# An antibody interface on a GNAT-family acetyltransferase

A phenylalanine near the start of the target chain marks this site on a GNAT-family N-acetyltransferase from Latilactobacillus. The binder is an antibody Fv, and both of its chains touch that aromatic ring. All structures and binding outcomes here are computed, not measured.

Target sequence: MFIETANLTDIGALTTLYQALTTEMHAFQPTNYQEKSSPDFFTWKMMVEDKRQTVYITRNQDQITSFCHVTTAQTSPSNLFISHQFAYVTALYVHPDYRRQGLATVLLVQARTWQSKKQLAFLELTVLGNNQSALQLYQKLGFVTQNQTLRQI

Starting design: VH: EVQLLESGGGLVQPGGSLRLSCAASGFTFSKYFMSWVRQAPGKGLEWVSSISRSGDVTYYADSVKGRFTISRDNSKNTLYLQMNSLRAEDTAVYYCARVVPDSGSPYYYFDVWGQGTTVTVSS VL: QAVLTQPASLSASPGASASLTCTLRSGISVGDSYIYWYQQKPGSPPQYLLRYKSDSNKQQGSGVPSRFSGSKDASANAGILLISGLQSEDEADYYCMIWHDNRLVFGGGTKLTVL

Modelled complex:
Amino acid sequence: MFIETANLTDIGALTTLYQALTTEMHAFQPTNYQEKSSPDFFTWKMMVEDKRQTVYITRNQDQITSFCHVTTAQTSPSNLFISHQFAYVTALYVHPDYRRQGLATVLLVQARTWQSKKQLAFLELTVLGNNQSALQLYQKLGFVTQNQTLRQI
Amino acid sequence: EVQLLESGGGLVQPGGSLRLSCAASGFTFSKYFMSWVRQAPGKGLEWVSSISRSGDVTYYADSVKGRFTISRDNSKNTLYLQMNSLRAEDTAVYYCARVVPDSGSPYYYFDVWGQGTTVTVSS
Amino acid sequence: QAVLTQPASLSASPGASASLTCTLRSGISVGDSYIYWYQQKPGSPPQYLLRYKSDSNKQQGSGVPSRFSGSKDASANAGILLISGLQSEDEADYYCMIWHDNRLVFGGGTKLTVL
């Protein structure tokens, strides 16, 4: 399955998929995430058109079947940290009907290619603490845990 | 009518470079993925490379990765293949092909092919 | 260990039928596969013929005669291109193609001779 970059005509379909993503995130952590939330049009336009970020998609005919948004990020400006510019995956979603076909793997491999092309230090993402299935996939792809956020109940 | 015309083939020494071109006409070039497929003398077809509609995403066979670069210029309706560090085994007819989605599958096929351009890598 | 294996040659008489096989490597199920077929006449580029998944999920290329059809032999793990009512113009090389590991893979091709 071929990957391509999204364009402005894809924003409607991407909004629907992003709303499905946030609904699933809400199901994992109801106190932290709104259901059926998505970037507004201006935010989508920046995600698609800004050279410091990109949206990769897969498509079956006219249907977008998965997407990945990757952006340039920078280490905190504090003198406590070694300064890096790096690639960060902010959203990754595969339509339920197209799961178990390797689409998430293909999108993450493309995000790694983007990171290398932009000469960024590394590729990072955040996984929800109770999403064990996603964590196992990322570990299989070579991601290792850098930080954990702990909340006292 | 839909046409693809390759050019830029020729005789080159091992380690040399060539740039192939494929001129497209009769269709909206920017709406299609494009591919290069090659055929060595007396041999079968081998997929070489593919490129997305915008040109931002590229794919390569392992045999050419790192040596060949596919690109496109949608304003000129032209597909390119930059071939570097050429080897004897790169000797082939190189076809330009239009990639179309298969409505009954999650995959693609090649519906229109050019006539090909011949690359010969020889001392 | 080739992904797709085709016999190098096949001969058949005019008016007869030819069955061209495309055998998938062990570990790739023909039942799950979308098998694409191309024809290449001497001195010409390939042309798309058809794709076969099942009798309810198949596609004929534009202008391709109905005497070209696809099928599968599950016991042999093979796709089949059937050409009935062979004509001299059917003398060509025939290639199968599948998508494997998100890449396009061609078989080695079969030269069909019509005698």

The prefixes H: and L: mark the binder's heavy and light chains, and unprefixed residues belong to the target. Numbering runs sequentially along each chain. Every variant is made from, and compared with, the parent, meaning the best design so far.

## The heavy-chain CDR3 loop

Is H:Pro106His/H:Tyr108Leu/L:Asn102Gln good or bad for binding? The proline grazes Met1, the tyrosine rests on Phe2, and the asparagine hydrogen-bonds to the Met1 backbone.

Prediction: Neither, so the parent stays. H:His106 contacts Met1 and Leu103 and hydrogen-bonds to Gln101, H:Leu108 still meets Phe2, and L:Gln102 shifts to target Val106. Lost hydrogen bonds to Met1 and Thr5 may offset the gains.

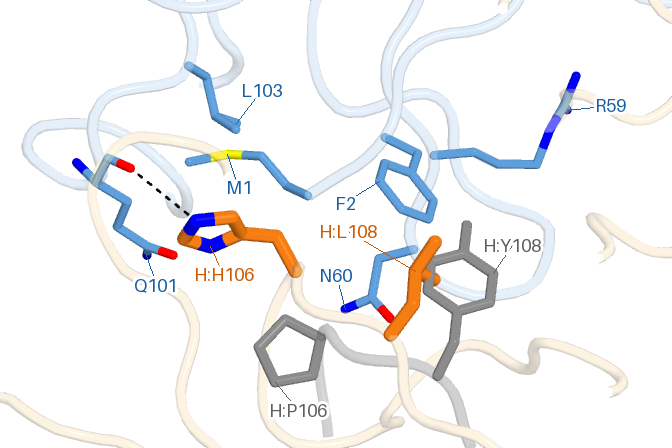
H:Pro106His/H:Tyr108Leu near Met1, Phe2, Gln101 and Leu103, with old side chains gray, new ones orange and target residues blue. The close-ups each come from a single predicted structure, whose polar contacts are dashed; the discussion ignores those that don't recur across predictions.

Is H:Ser105Thr/H:Pro106His/H:Tyr108Leu expected to loosen the binder's hold? The serine brushes Asn60, the proline grazes Met1, and the tyrosine contacts Phe2.

Prediction: No, the hold becomes firmer, and this variant becomes the parent. The H:Thr105 backbone hydrogen-bonds to Asn60, while H:Leu108 stays against Phe2. H:His106 settles among Met1, Asn60, Tyr98 and Leu103 and hydrogen-bonds to Thr65. The previous variant also has this histidine, so its seating may matter, though no single edit is isolated.

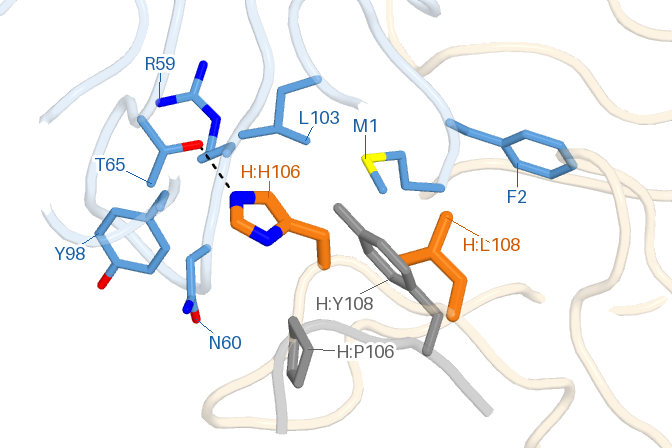
H:Pro106His/H:Tyr108Leu with Met1, Phe2, Asn60, Thr65 and Tyr98.

Does H:Val99Leu favour or disfavour binding? The valine has no consistent target contact in this parent.

Prediction: It favours binding and is carried forward. Leucine reaches Phe2, and H:Tyr107 gains contact with Met1. The longer hydrophobic side chain probably fills space beside the phenyl ring.

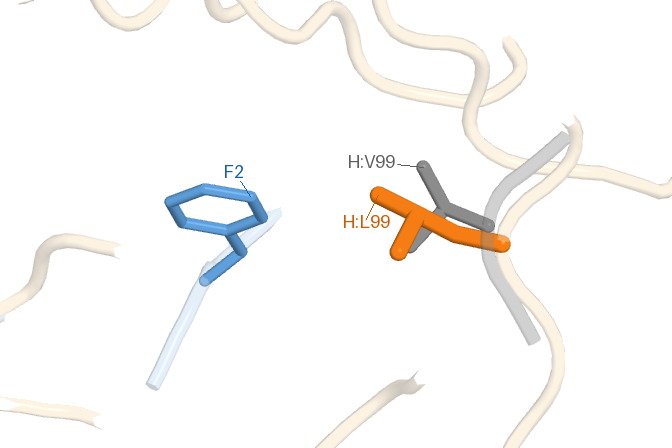
H:Val99Leu beside Phe2.

## Across heavy-chain CDR2 and CDR3

After H:Tyr59Pro, how well does the antibody bind? The tyrosine lies against Phe2 and hydrogen-bonds to the Ile3 backbone.

Prediction: Probably far less well. Proline loses that bond and hardly reaches Phe2, which also loses contact with H:Leu99 and L:Leu104. The tyrosine may help position the target for these other side chains.

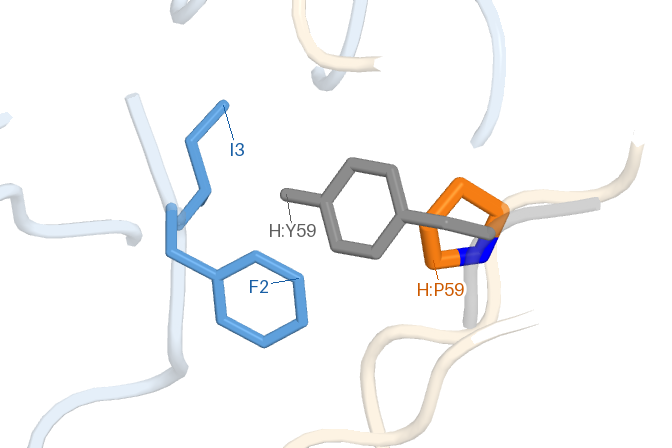
H:Tyr59Pro with Phe2 and Ile3.

Claim: H:Arg53Asn/H:Ser54Tyr/H:His106Thr improves on the parent. The arginine forms a salt bridge with Glu4, the serine hydrogen-bonds to Thr5, and the histidine occupies the Thr65 pocket. Agree or disagree?

Prediction: Disagree; it binds far worse. No reliable pose emerges, so contacts cannot show which edit is responsible.

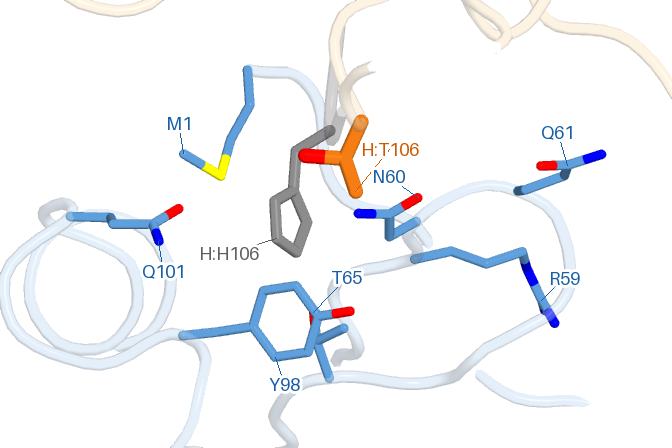
H:His106Thr laid onto the parent's pose, near Met1, Thr65 and Tyr98.

Which is predicted to bind more tightly, H:His106Tyr or the parent? The histidine contacts Met1, Arg59, Asn60, Tyr98 and Leu103 and hydrogen-bonds to Thr65.

Prediction: The parent, by a wide margin. Tyrosine touches only Met1 and Gln101, hydrogen-bonding to the latter, and H:Tyr107 loses Met1. The larger ring probably cannot sit where histidine does.

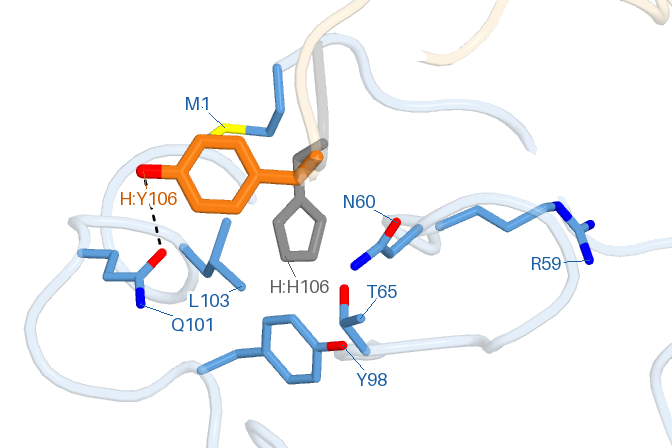
H:His106Tyr with Met1, Thr65, Tyr98 and Gln101.

## Light-chain CDR3 and its heavy-chain neighbours

Is L:His100Asp good or bad for binding? This histidine makes no lasting contact with the target.

Prediction: Good, and the edit joins the parent. The aspartate makes no lasting contact either, but the hydrogen bond to the Met1 backbone passes from L:Asn102 to the backbone of L:Asp101. The benefit seems indirect, perhaps through a shift in the loop.

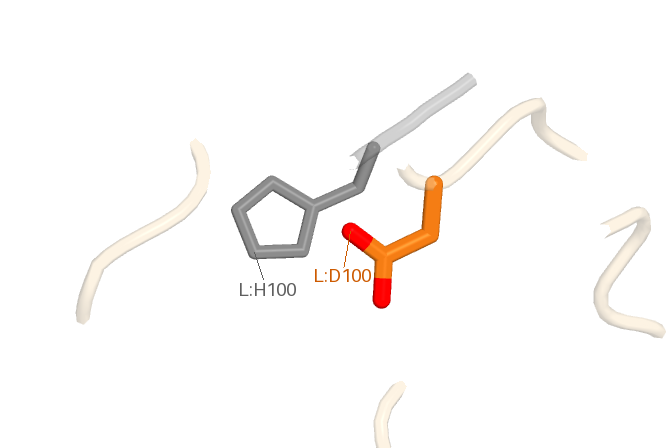
L:His100Asp, with no target residue close enough to draw.

Does H:Tyr59Leu weaken the modelled hold on the target? The tyrosine engages Phe2 and the Ile3 backbone.

Prediction: Yes, greatly, and the binder cannot be placed with confidence. Leucine is hydrophobic but, like proline, lacks the aromatic ring and hydroxyl, so either or both may be needed.

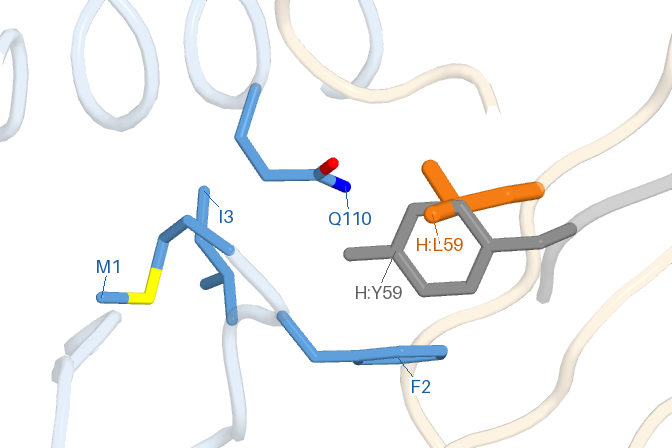
H:Tyr59Leu near Met1, Phe2, Ile3 and Gln110.

Does H:Thr105Ser/H:His106Pro/L:Leu104Met favour or disfavour binding? The threonine backbone bonds to Asn60, the histidine fills the Thr65 pocket, and the leucine touches Phe2.

Prediction: It strongly disfavours binding. Methionine keeps the Phe2 contact, but serine only brushes Asn60 and proline meets Met1 alone. Emptying the pocket is a plausible cause, although the edits are not separated.

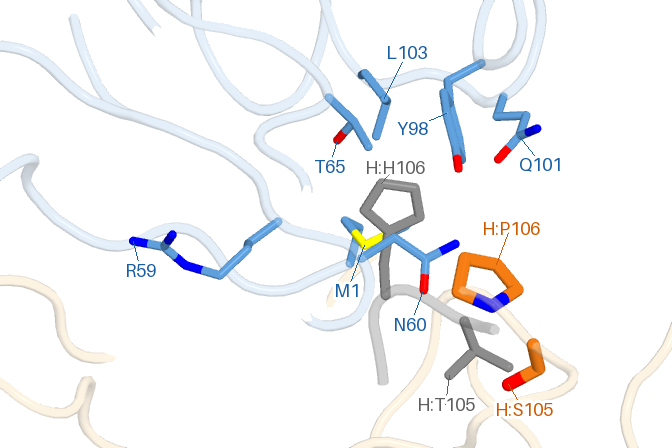
H:Thr105Ser/H:His106Pro with Met1, Asn60, Thr65 and Tyr98.

After H:Val57Ile/H:His106Val/H:Leu108Tyr, how well does the antibody bind? In the parent, H:Val57 contacts Glu4 and Tyr56, the histidine bonds to Thr65, and the leucine now only skims Phe2.

Prediction: Probably much less well. Isoleucine adds contact with Ile3, and tyrosine grazes Glu4 and Arg59. H:Val106 keeps part of the pocket but lacks the Thr65 hydrogen bond. Elsewhere, H:Ser52 loses Glu4, and H:Ser54 and H:Asp56 lose Thr5. Any of these losses could contribute.

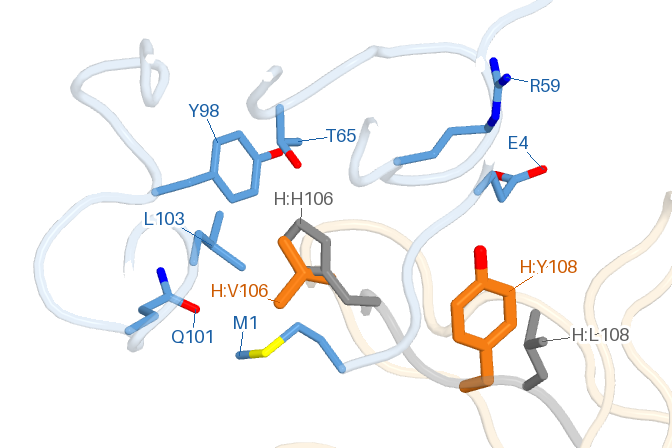
H:His106Val/H:Leu108Tyr with Glu4, Arg59, Thr65 and Tyr98.

Claim: L:Asn102Ser is predicted to make a better binder than the parent, whose asparagine lightly touches Met1 and Phe2. Agree or disagree?

Prediction: Disagree; they are about equal, and the parent stays. Serine hydrogen-bonds to the Met1 backbone, but that may merely replace a bond to water.

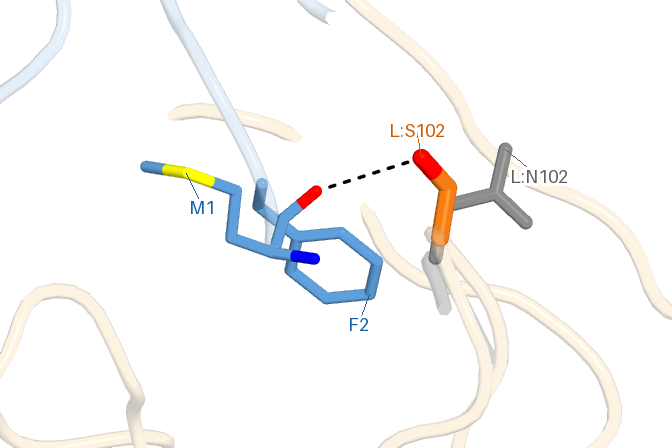
L:Asn102Ser beside Met1 and Phe2.

## Around target Glu4

Which is expected to bind more tightly, H:Arg53Lys/H:Pro101Gln/L:Leu104Tyr or the parent? The arginine lies along Glu4 and pairs with its charge, the proline grazes Gln61, and the leucine contacts Phe2.

Prediction: The parent, by far. Lysine keeps the salt bridge without the packing, glutamine bonds to the Arg59 backbone, and tyrosine meets Phe2. However, H:Trp47 loses Phe2 and L:Asp101 loses its Met1 bond. Crowding by the tyrosine is one possible explanation.

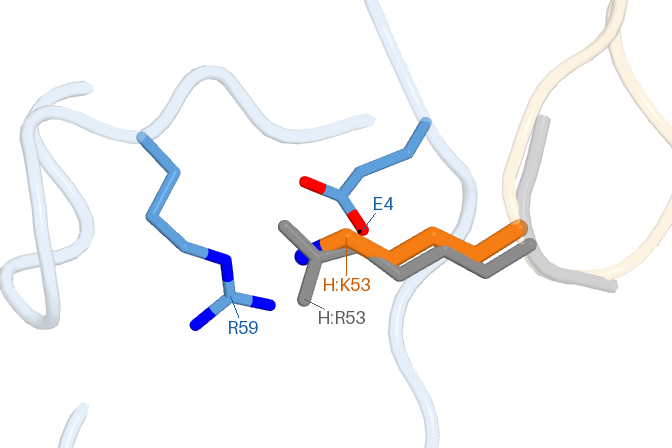
H:Arg53Lys with Glu4 and Arg59.

Is H:Val57Phe good or bad for binding? The valine nestles against Glu4 and Tyr56.

Prediction: Very bad. There is no dependable pose to explain it, though a phenyl ring may be too bulky here.

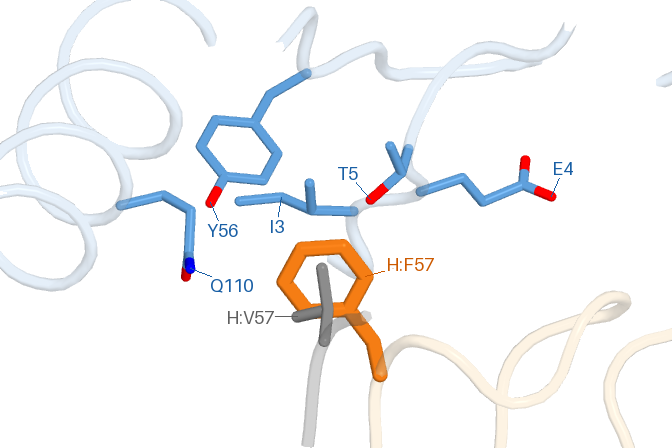
H:Val57Phe near Ile3, Glu4 and Tyr56.

Does H:Arg53Leu/H:Val57Phe/H:Tyr59Asp reduce the binder's predicted hold? The arginine pairs with Glu4, the valine meets Glu4 and Tyr56, and the tyrosine engages Phe2 and Ile3.

Prediction: Yes, sharply, and the pose is uncertain. H:Val57Phe is already damaging alone, so the cost of the other edits remains unclear.

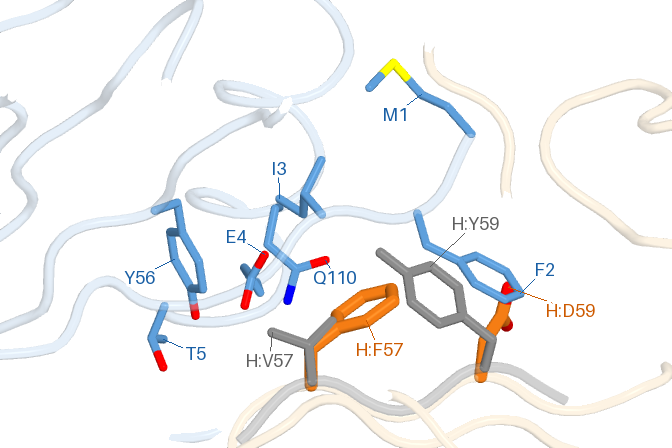
H:Val57Phe/H:Tyr59Asp laid onto the parent's pose, near Phe2, Ile3, Glu4 and Tyr56.

Does H:Arg53Asn alone favour or disfavour binding? The arginine bridges to Glu4 but also sits near the target's positively charged Arg59.

Prediction: It strongly disfavours binding. Asparagine scarcely reaches Glu4, and H:Ser52 loses contact with it too. The salt bridge and packing apparently outweigh any repulsion from Arg59.

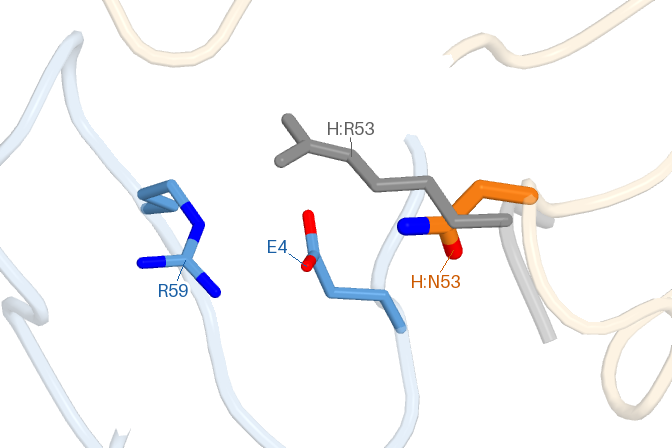
H:Arg53Asn with Glu4 and Arg59.

## Around target Met1 and Thr5

After H:His106Gly, how well does the antibody bind? The histidine bonds to Thr65 amid Met1, Thr58, Arg59, Asn60, Tyr98 and Leu103.

Prediction: Probably far less well. Glycine makes only glancing contact with Met1, Arg59 and Asn60. The missing side chain is the likely cause, though added loop flexibility may contribute.

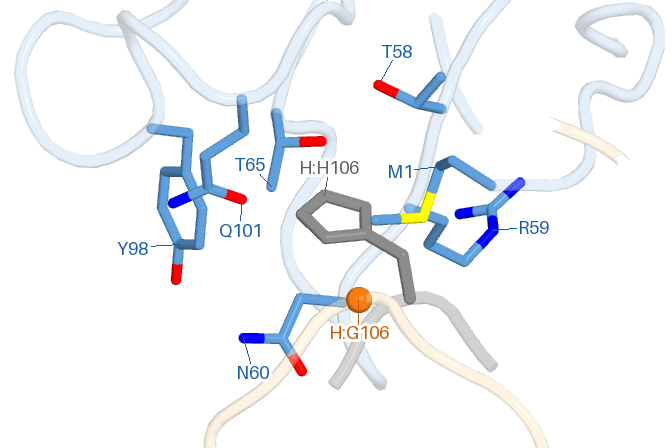
H:His106Gly with Met1, Arg59, Asn60, Thr65 and Tyr98.

Claim: H:Asp56Tyr/H:Leu99Gly/H:Tyr107Ile outperforms the parent. The aspartate hydrogen-bonds to Thr5, the leucine touches Phe2, and the tyrosine rests on Met1. Agree or disagree?

Prediction: Disagree; it binds far worse. Disturbing several contacts along the target's first residues may be responsible, but without a trustworthy pose the cause is unresolved.

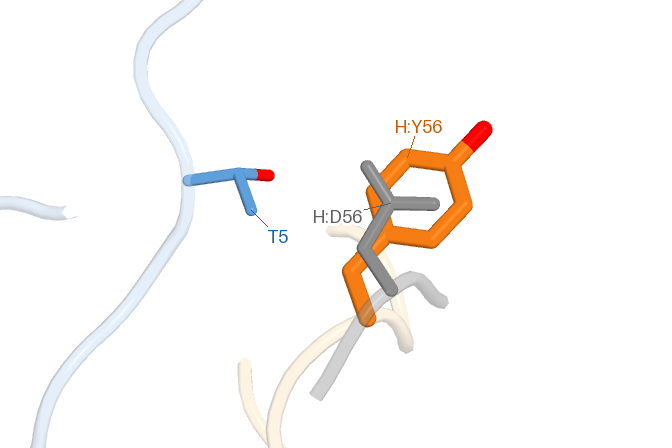
H:Asp56Tyr beside Thr5.

## The whole interface

The best design carries H:Val99Leu/H:Ser105Thr/H:Pro106His/H:Tyr108Leu/L:His100Asp. Its interface is modelled with confidence, and it is predicted to bind far better than the starting design.

Final design: VH: EVQLLESGGGLVQPGGSLRLSCAASGFTFSKYFMSWVRQAPGKGLEWVSSISRSGDVTYYADSVKGRFTISRDNSKNTLYLQMNSLRAEDTAVYYCARLVPDSGTHYLYFDVWGQGTTVTVSS VL: QAVLTQPASLSASPGASASLTCTLRSGISVGDSYIYWYQQKPGSPPQYLLRYKSDSNKQQGSGVPSRFSGSKDASANAGILLISGLQSEDEADYYCMIWDDNRLVFGGGTKLTVL

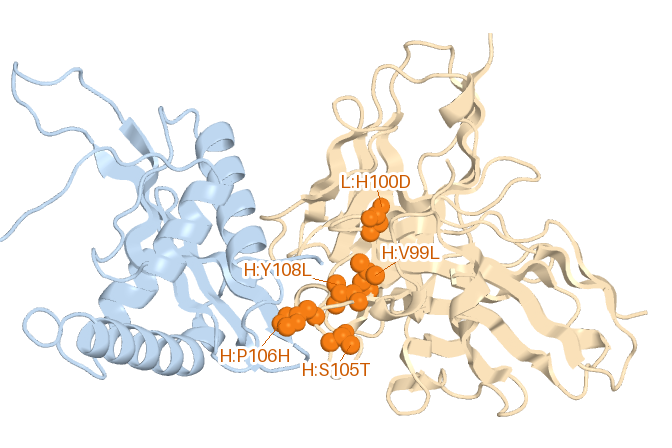
The final complex, with the target pale blue, the binder pale orange and side chains that differ from the start as orange spheres.

The predictions favour a largely hydrophobic enclosure for target Phe2, built from H:Phe33, H:Trp47, H:Ser50, H:Tyr59, H:Leu99, L:Trp99 and L:Leu104. Leucine suits H:99 better than the shorter valine, and tyrosine at H:59 supplies both a ring for Phe2 and a hydrogen bond to Ile3.

Around that core, they favour histidine at H:106, a compact polar ring that fills the pocket and bonds to Thr65, and a long, positive arginine at H:53 facing Glu4. The favoured design also keeps a small valine at H:57, short polar side chains at H:54 and H:56 for Thr5, and backbone hydrogen bonds to Asn60 and Met1. Aspartate at L:100 appears to help indirectly.

The predictions argue against tyrosine or glycine at H:106, proline or leucine at H:59, asparagine at H:53 and phenylalanine at H:57. Substitutions that fare poorly only in combination are less certain, since another edit may be to blame.